Our target is an anti-sigma factor antagonist from Chlamydiota, or possibly one domain of that protein. Its site is largely helical, with a hydrophobic middle of methionines, leucines and a phenylalanine, and a rim of charged side chains.

Here is the target: MGVGLRIELEEVEQRVILRIDGRIDAASAPILDRKINSLIDEQHTHLILDFTRTDYLSSAGMRVLLSAIKKLKPQKGGVVLFGASEEVLEVIRMAGFDKIFRIYSSEKEALQHQSPSK

And here is our starting point, a minibinder of 94 residues: GEEEEEDDSLSKEDLKAIIRAALERIEEKIKEESDDEEGKIIIRLLEKVLEEGSIEAWLEAYRHANNRFGRIADILELLGVLLREFKEEEEEEE

Folding the sequences together gives this model.
């Protein structure tokens, strides 16, 4: 089977963007979890996830995002998303997670609403 | 500081709001897609979860959803994890 998920890190205007390409399912969710936790360990408190090329988001992926938010909120940080497809948005909304994620249509909007980490 | 209540962080009340919103959206989805007896049973059970926080009602709703509503069953499984986290936190405070 293919790789399924690639994540590239890019710093833009002192913010870290995780560019996600592929599927976030039970097999690949640990890859995302490890990248996010590494960034949190490096003291990044504001994470921006680019879902433009994300094909699928499972409940395992949703759990990874929830864990990240729970770690970041006490530090006044958080997770924002942009570029998600209608299919992925439906999953997020049905789980009620639109109450805890800020979701934007574009990278520009996400950057305008996210404070620099430091 | 010593005061921790004025932060906008994820609280037990926030988690309850997430669960309530999700269950209401699931209920609406079932009403749109189903008029059969299984869907009506699930809706009644989800209303008990919303009103009472009943883990037994949630488990029964999940079992019915797993038979016919696979995506909804996946979402209910995630919500079950959140519900159990609330229970564990209550026990630790004692």

The binder meets the site mainly with its first and fourth helices. Each mutant is made from the best design so far, which I'll call the working design, and is compared with it. Every structure and outcome here is a computer model's prediction, and none comes from an experiment.

Adding A22->G to the binder should make binding much tighter. In the first helix, A22 rests against the target's A95, whereas glycine just grazes the target's M94, A95 and G96. Losing the methyl group probably lets the helix settle against a stretch of target that leaves little room. This mutant becomes the working design.

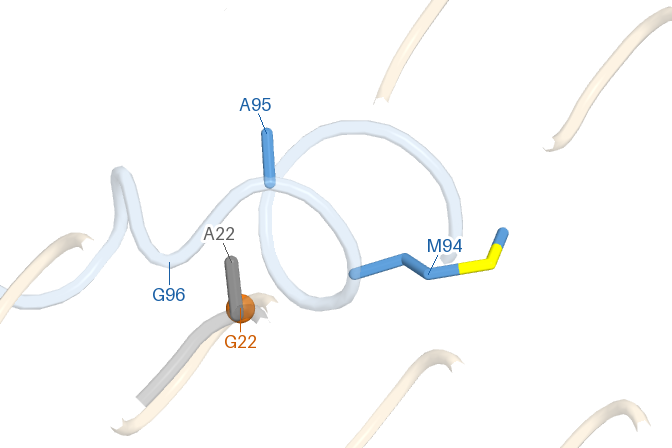
A22->G beside the target's M94, A95 and G96, with the old side chain in gray, the new one in orange and target residues in blue. In every panel, a dashed line is a polar contact in that particular model; the text goes by what most predictions agree on, which may be fewer bonds.

After K29->S, the binder is predicted to show a large loss in affinity. Lysine here forms a salt bridge with the target's E90 and lies against its M94. The mutant cannot be placed with confidence, but serine is presumably too short for either job. We keep K29.

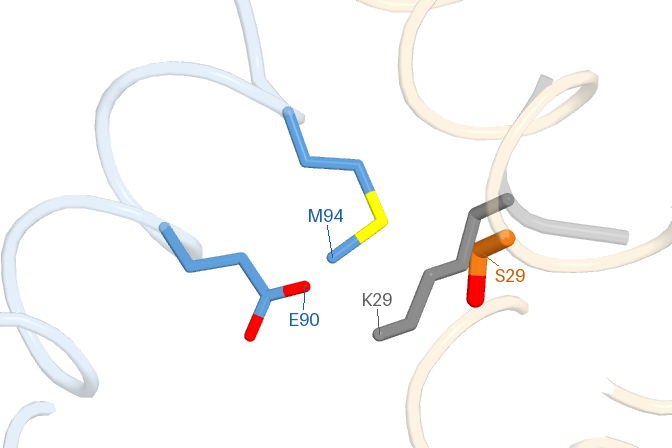
K29->S near the target's E90 and M94, with the mutant laid onto the earlier design's pose.

The predicted outcome of I26->M with L78->I is a loss in binding. Methionine keeps the contact with the target's M94. In the fourth helix, residue 78 still meets the target's M62, R63 and F97 and adds S59, but the binder's I18 loses touch with F97. That may be the cost, though we can't assign it to either mutation. Neither is carried forward.

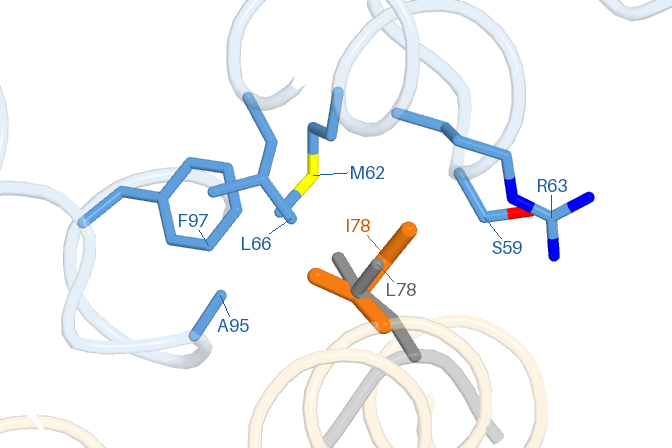
L78->I among the target's S59, M62, R63, L66, A95 and F97.

Next we evaluate E3->W with I18->V, and this mutant is predicted to bind more strongly. Loop residue 3 has no lasting contact with the target before or after, and valine meets the same target residues as isoleucine: G96, F97 and I100. The contacts don't explain the gain. Both mutations join the working design.

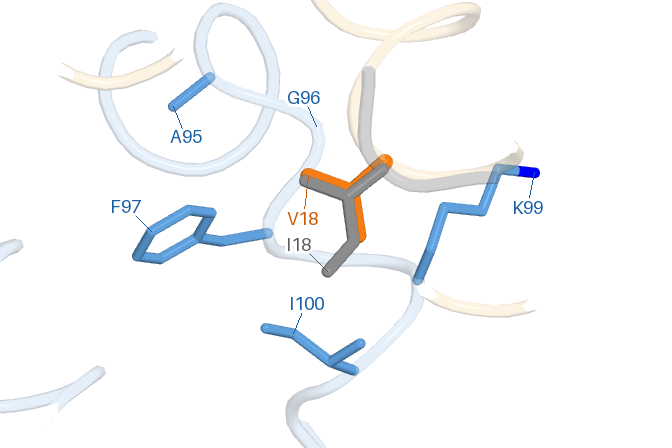
I18->V facing the target's A95, G96, F97, K99 and I100.

With A17->V and A21->P applied, predicted binding is sharply reduced. Both alanines lie against the target's K99, and the mutant has no reliable placement. Proline inside a helix removes a backbone hydrogen bond, and valine is a poorer helix former than alanine, so either could disturb the first helix. The alanines stay.

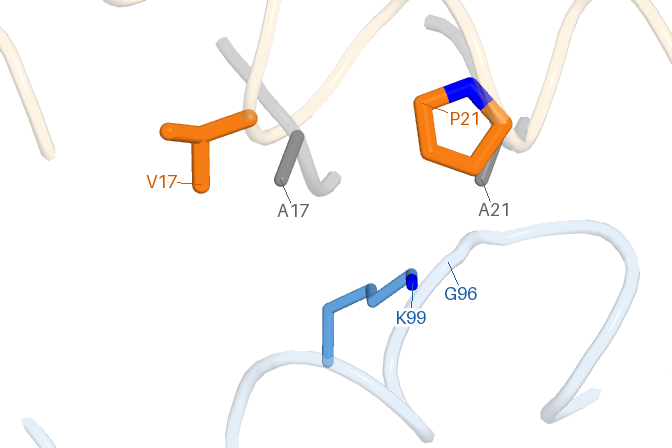
A17->V and A21->P near the target's G96 and K99.

Adding I72->L and L79->Y should make binding much weaker. Residue 72 loses its faint touch on the target's M94. Tyrosine keeps leucine's contact with the target's A95 and even donates a hydrogen bond to its backbone. Perhaps the ring is too bulky here, or the change at 72 upsets the binder's own packing. We drop the pair.

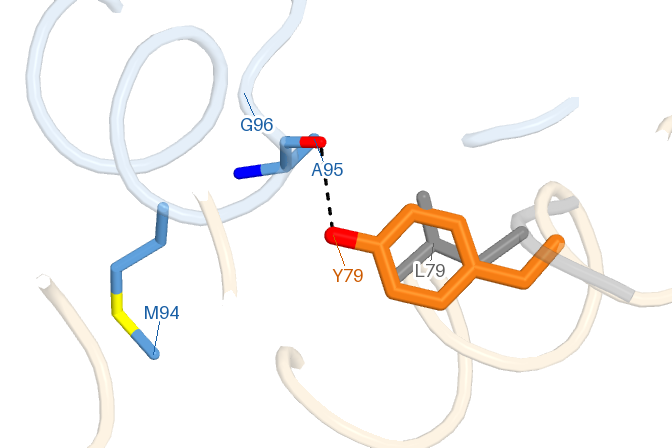
L79->Y beside the target's M94, A95 and G96.

After G22->N, we expect a large loss in affinity. Glycine sits lightly against the target's M94, A95 and G96, and with asparagine the model finds no convincing arrangement. Glycine now ranks above both alanine and asparagine, which suggests that space is what matters here. G22 remains.

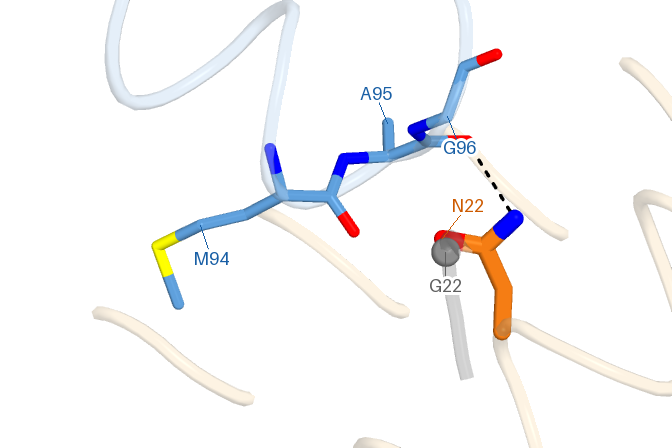
G22->N next to the target's M94, A95 and G96.

For A17->D with L83->F, the computed outcome is a large loss in binding. Aspartate might seem a natural partner for the target's K99, but it only brushes the lysine that alanine rested on, with no salt bridge. Residue 83 has no persistent target contact in either form, so any effect there is probably indirect. The contacts say little about so large a drop, and we take neither mutation.

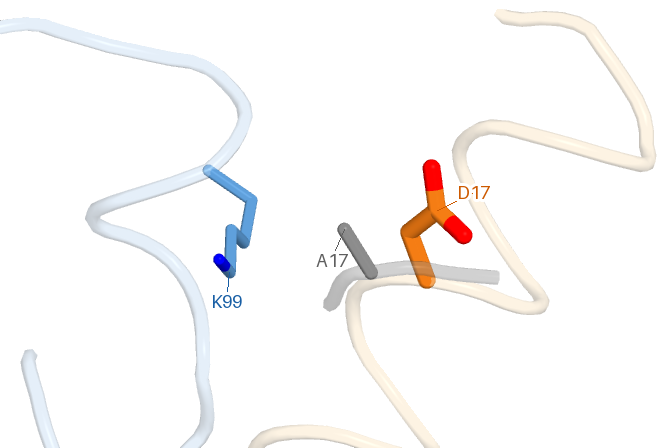
A17->D near the target's K99.

We evaluate V18->D, and this mutant is predicted to bind far more weakly. Valine nestles against the target's G96, F97 and I100, while the mutant has no dependable fit. The likely reason is the cost of taking a carboxylate out of water and pressing it against a nonpolar patch. We stay with valine.

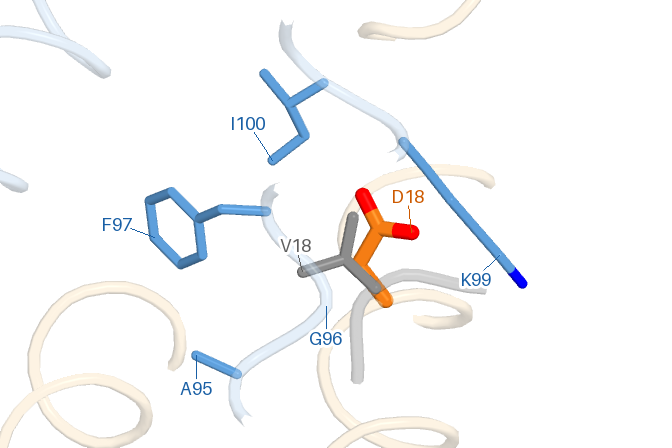
V18->D facing the target's A95, G96, F97, K99 and I100.

With L78->I and L82->A applied, predicted binding is enhanced. Residue 78 keeps the target's M62 and F97, leaves R63, and picks up S58, S59, V91 and A95. Residue 82 moves from the target's L66 to F97. Elsewhere, the binder's R71 gains a hydrogen bond to the backbone of the target's E87, and the binder's E77 and V81 reach the target's S59, while the binder's I26 loosens its hold on the target's M94.

Remember that L78->I was part of a weaker mutant earlier, with a different partner and background. The small alanine may let the fourth helix reseat so that isoleucine fits, although nothing isolates either mutation. The working design takes both.

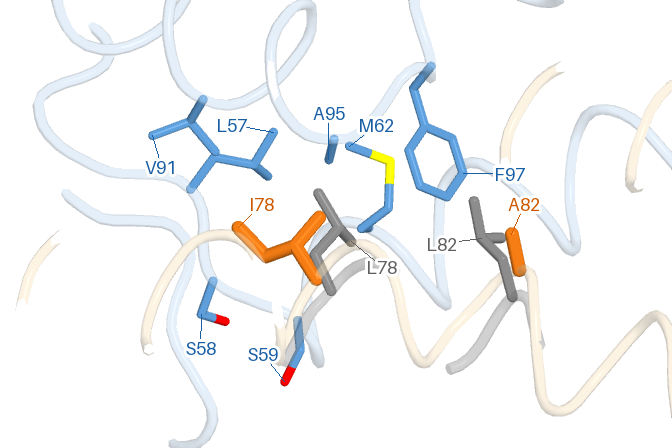
L78->I and L82->A with the target's L57, S58, S59, M62, V91, A95 and F97, the old binder laid onto the new pose.

Adding I26->M and D74->H should make binding about the same. Residue 26 only skims the target's M94 either way. D74 has no stable target contact, whereas histidine leans on the target's Y56 and V91 and hydrogen-bonds to its L57 backbone. The binder's V81 also gains the target's L66 and F97. But the binder's R71 loses its backbone hydrogen bond and its E77 loses the target's S59, so gains and losses may cancel. The working design is unchanged.

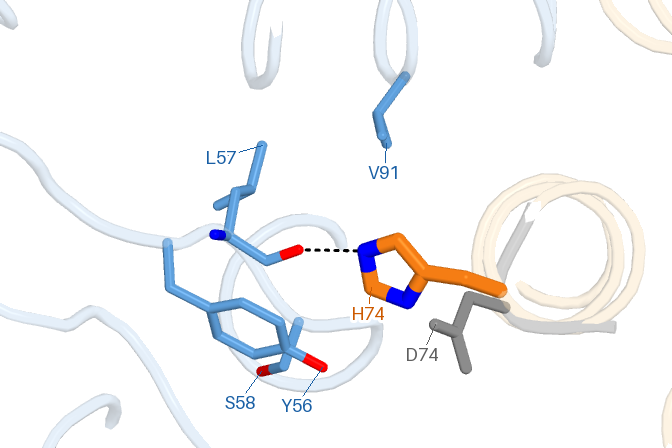
D74->H beside the target's Y56, L57, S58 and V91.

After D8->E and V18->H, the model shows a large loss in affinity. The binder's D8 forms a salt bridge with the target's R102, V18 covers the patch around the target's F97, and the mutant cannot be positioned reliably. Given the result with aspartate, I suspect the polar, bulkier histidine at 18, but the loop change could contribute. We discard both.

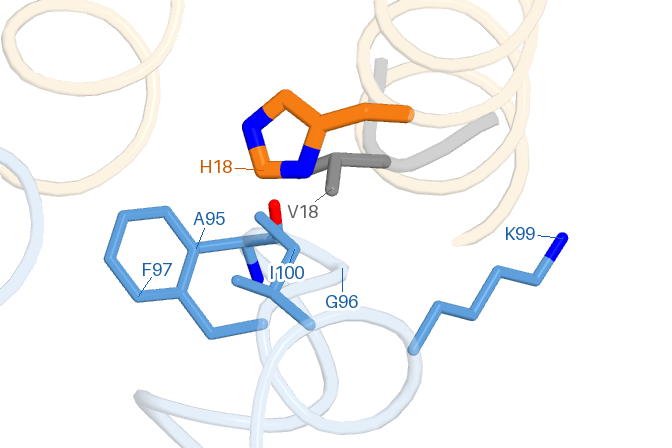
V18->H facing the target's A95, G96, F97, K99 and I100.

The predicted outcome of S9->G with A17->D is essentially no change in binding. Serine grazes the target's K73, and glycine grazes both I69 and K73. Aspartate now lies against the target's K99 more fully than alanine does, again without a salt bridge. So A17->D can be tolerated, which casts suspicion on L83->F for the earlier loss, although the background has changed too. Neither mutation is adopted.

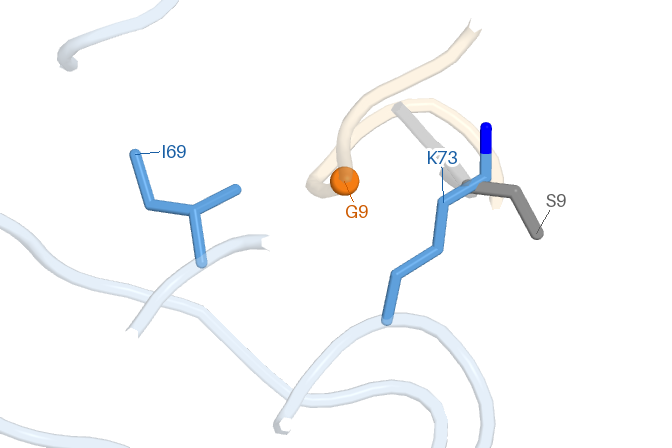
S9->G near the target's I69 and K73.

Now we evaluate D74->H with R84->D, and this mutant should bind about as strongly as the working design. Both positions start without lasting target contacts. Histidine again meets the target's Y56, V91 and L57 backbone, this time also hydrogen-bonding to Y56. Aspartate forms a salt bridge with the target's R63, and the binder's V81 gains the target's F97. Polar contacts at the rim may only repay the cost of displacing water. We leave the design as it is.

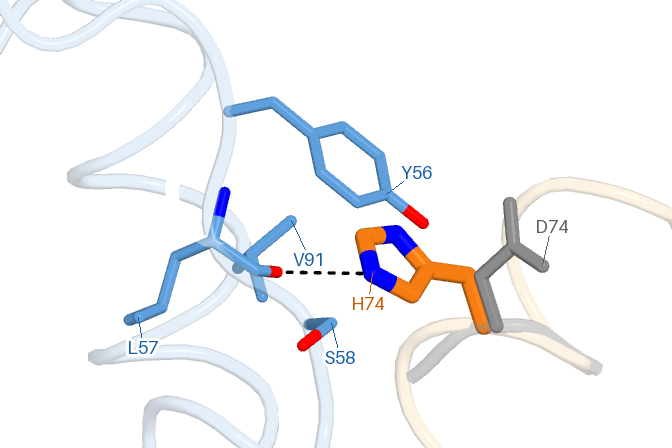
D74->H with the target's Y56, L57, S58 and V91.

With I78->V and E85->D applied, modelled binding is greatly reduced. Each side chain is one carbon shorter. Valine keeps the target's S59, M62 and F97 but loses S58, V91 and A95. Aspartate keeps the salt bridge to the target's K70 but no longer lies along L66 and K70. The binder's L10 loses the target's L66, R71 loses its backbone hydrogen bond, and E77 trades the target's S59 for a salt bridge with R63. Thinner packing is the likely trouble, so we retain I78 and E85.

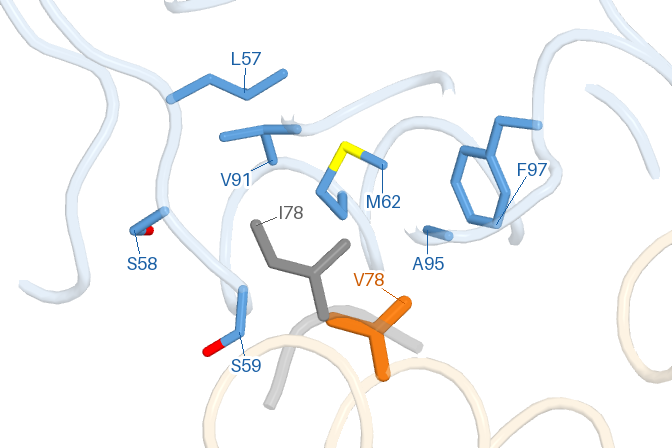
I78->V among the target's L57, S58, S59, M62, V91, A95 and F97.

Adding D7->T and I75->Q should make binding weaker. Threonine gives up the contact that D7 makes with the target's K73. Isoleucine covers the target's M94 and A95, but glutamine holds only M94, and a polar amide plausibly suits this surface less well. The binder's L10 and V81 gain the target's I69 and F97 respectively, while R71 again loses its backbone hydrogen bond. We pass on both mutations.

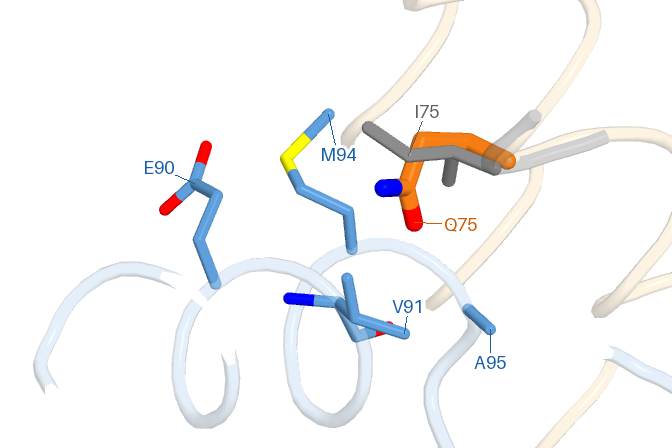
I75->Q near the target's E90, V91, M94 and A95.

After R25->S and E77->M, we expect a loss in affinity. Arginine hydrogen-bonds to the backbone of the target's R93, forms a salt bridge with its D98 and rests on its M94. Serine keeps only the M94 contact, though it also removes a positive charge near the target's K99. Methionine still touches the target's S59 but loses glutamate's hydrogen bond to it. The binder's V81 gains the target's L66 and F97, which apparently doesn't make up for the lost polar bonds. R25 and E77 stay.

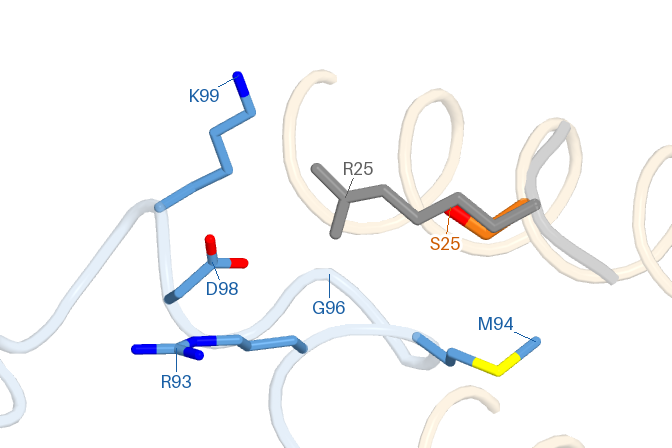
R25->S beside the target's R93, M94, G96, D98 and K99.

That leaves the best design of the run, carrying E3->W, I18->V, A22->G, L78->I and L82->A. It is predicted to bind far better than the starting design, with a confidently modelled interface.

Here is its sequence: GEWEEEDDSLSKEDLKAVIRAGLERIEEKIKEESDDEEGKIIIRLLEKVLEEGSIEAWLEAYRHANNRFGRIADILEILGVALREFKEEEEEEE

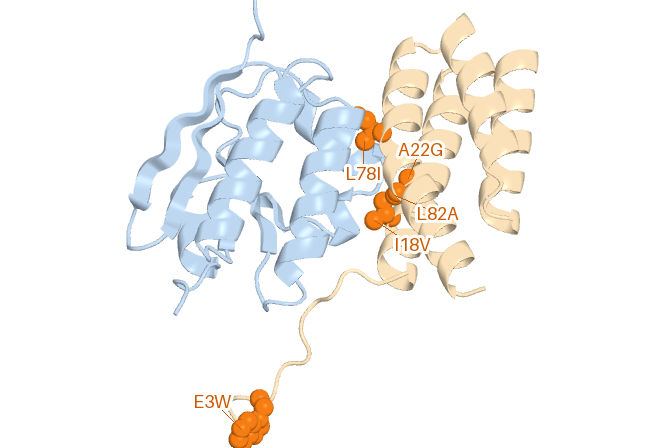
The whole final complex, with the target in pale blue, the binder in pale orange and side chains that differ from the start as orange spheres.

So what does this target want? The predictions favor close, nonpolar packing around its M62, M94, A95 and F97. On the binder's first helix, that means glycine at 22 and a branched hydrophobic residue such as valine at 18. On the fourth, it means isoleucine at 75, leucine at 79, and isoleucine at 78 paired with alanine at 82.

Around that core, they favor long charged side chains that can pack as well as pair. The binder's R25 reaches the target's R93 backbone and D98, its K29 lies on the target's M94, and its E85 spans the target's L66 and K70. The binder's R71 and E77 add hydrogen bonds to the target's E87 backbone and S59.

They disfavor any of the side chains tried at 22, a charge at 18 and shortening 29 to serine. With less certainty, because these came in pairs, they also disfavor proline in the first helix, tyrosine at 79, glutamine at 75 and shorter residues at 25, 78 or 85. Extra rim contacts from 74 and 84 bring no predicted gain, so the fit of the two helices appears to matter more than the number of bonds at the edge.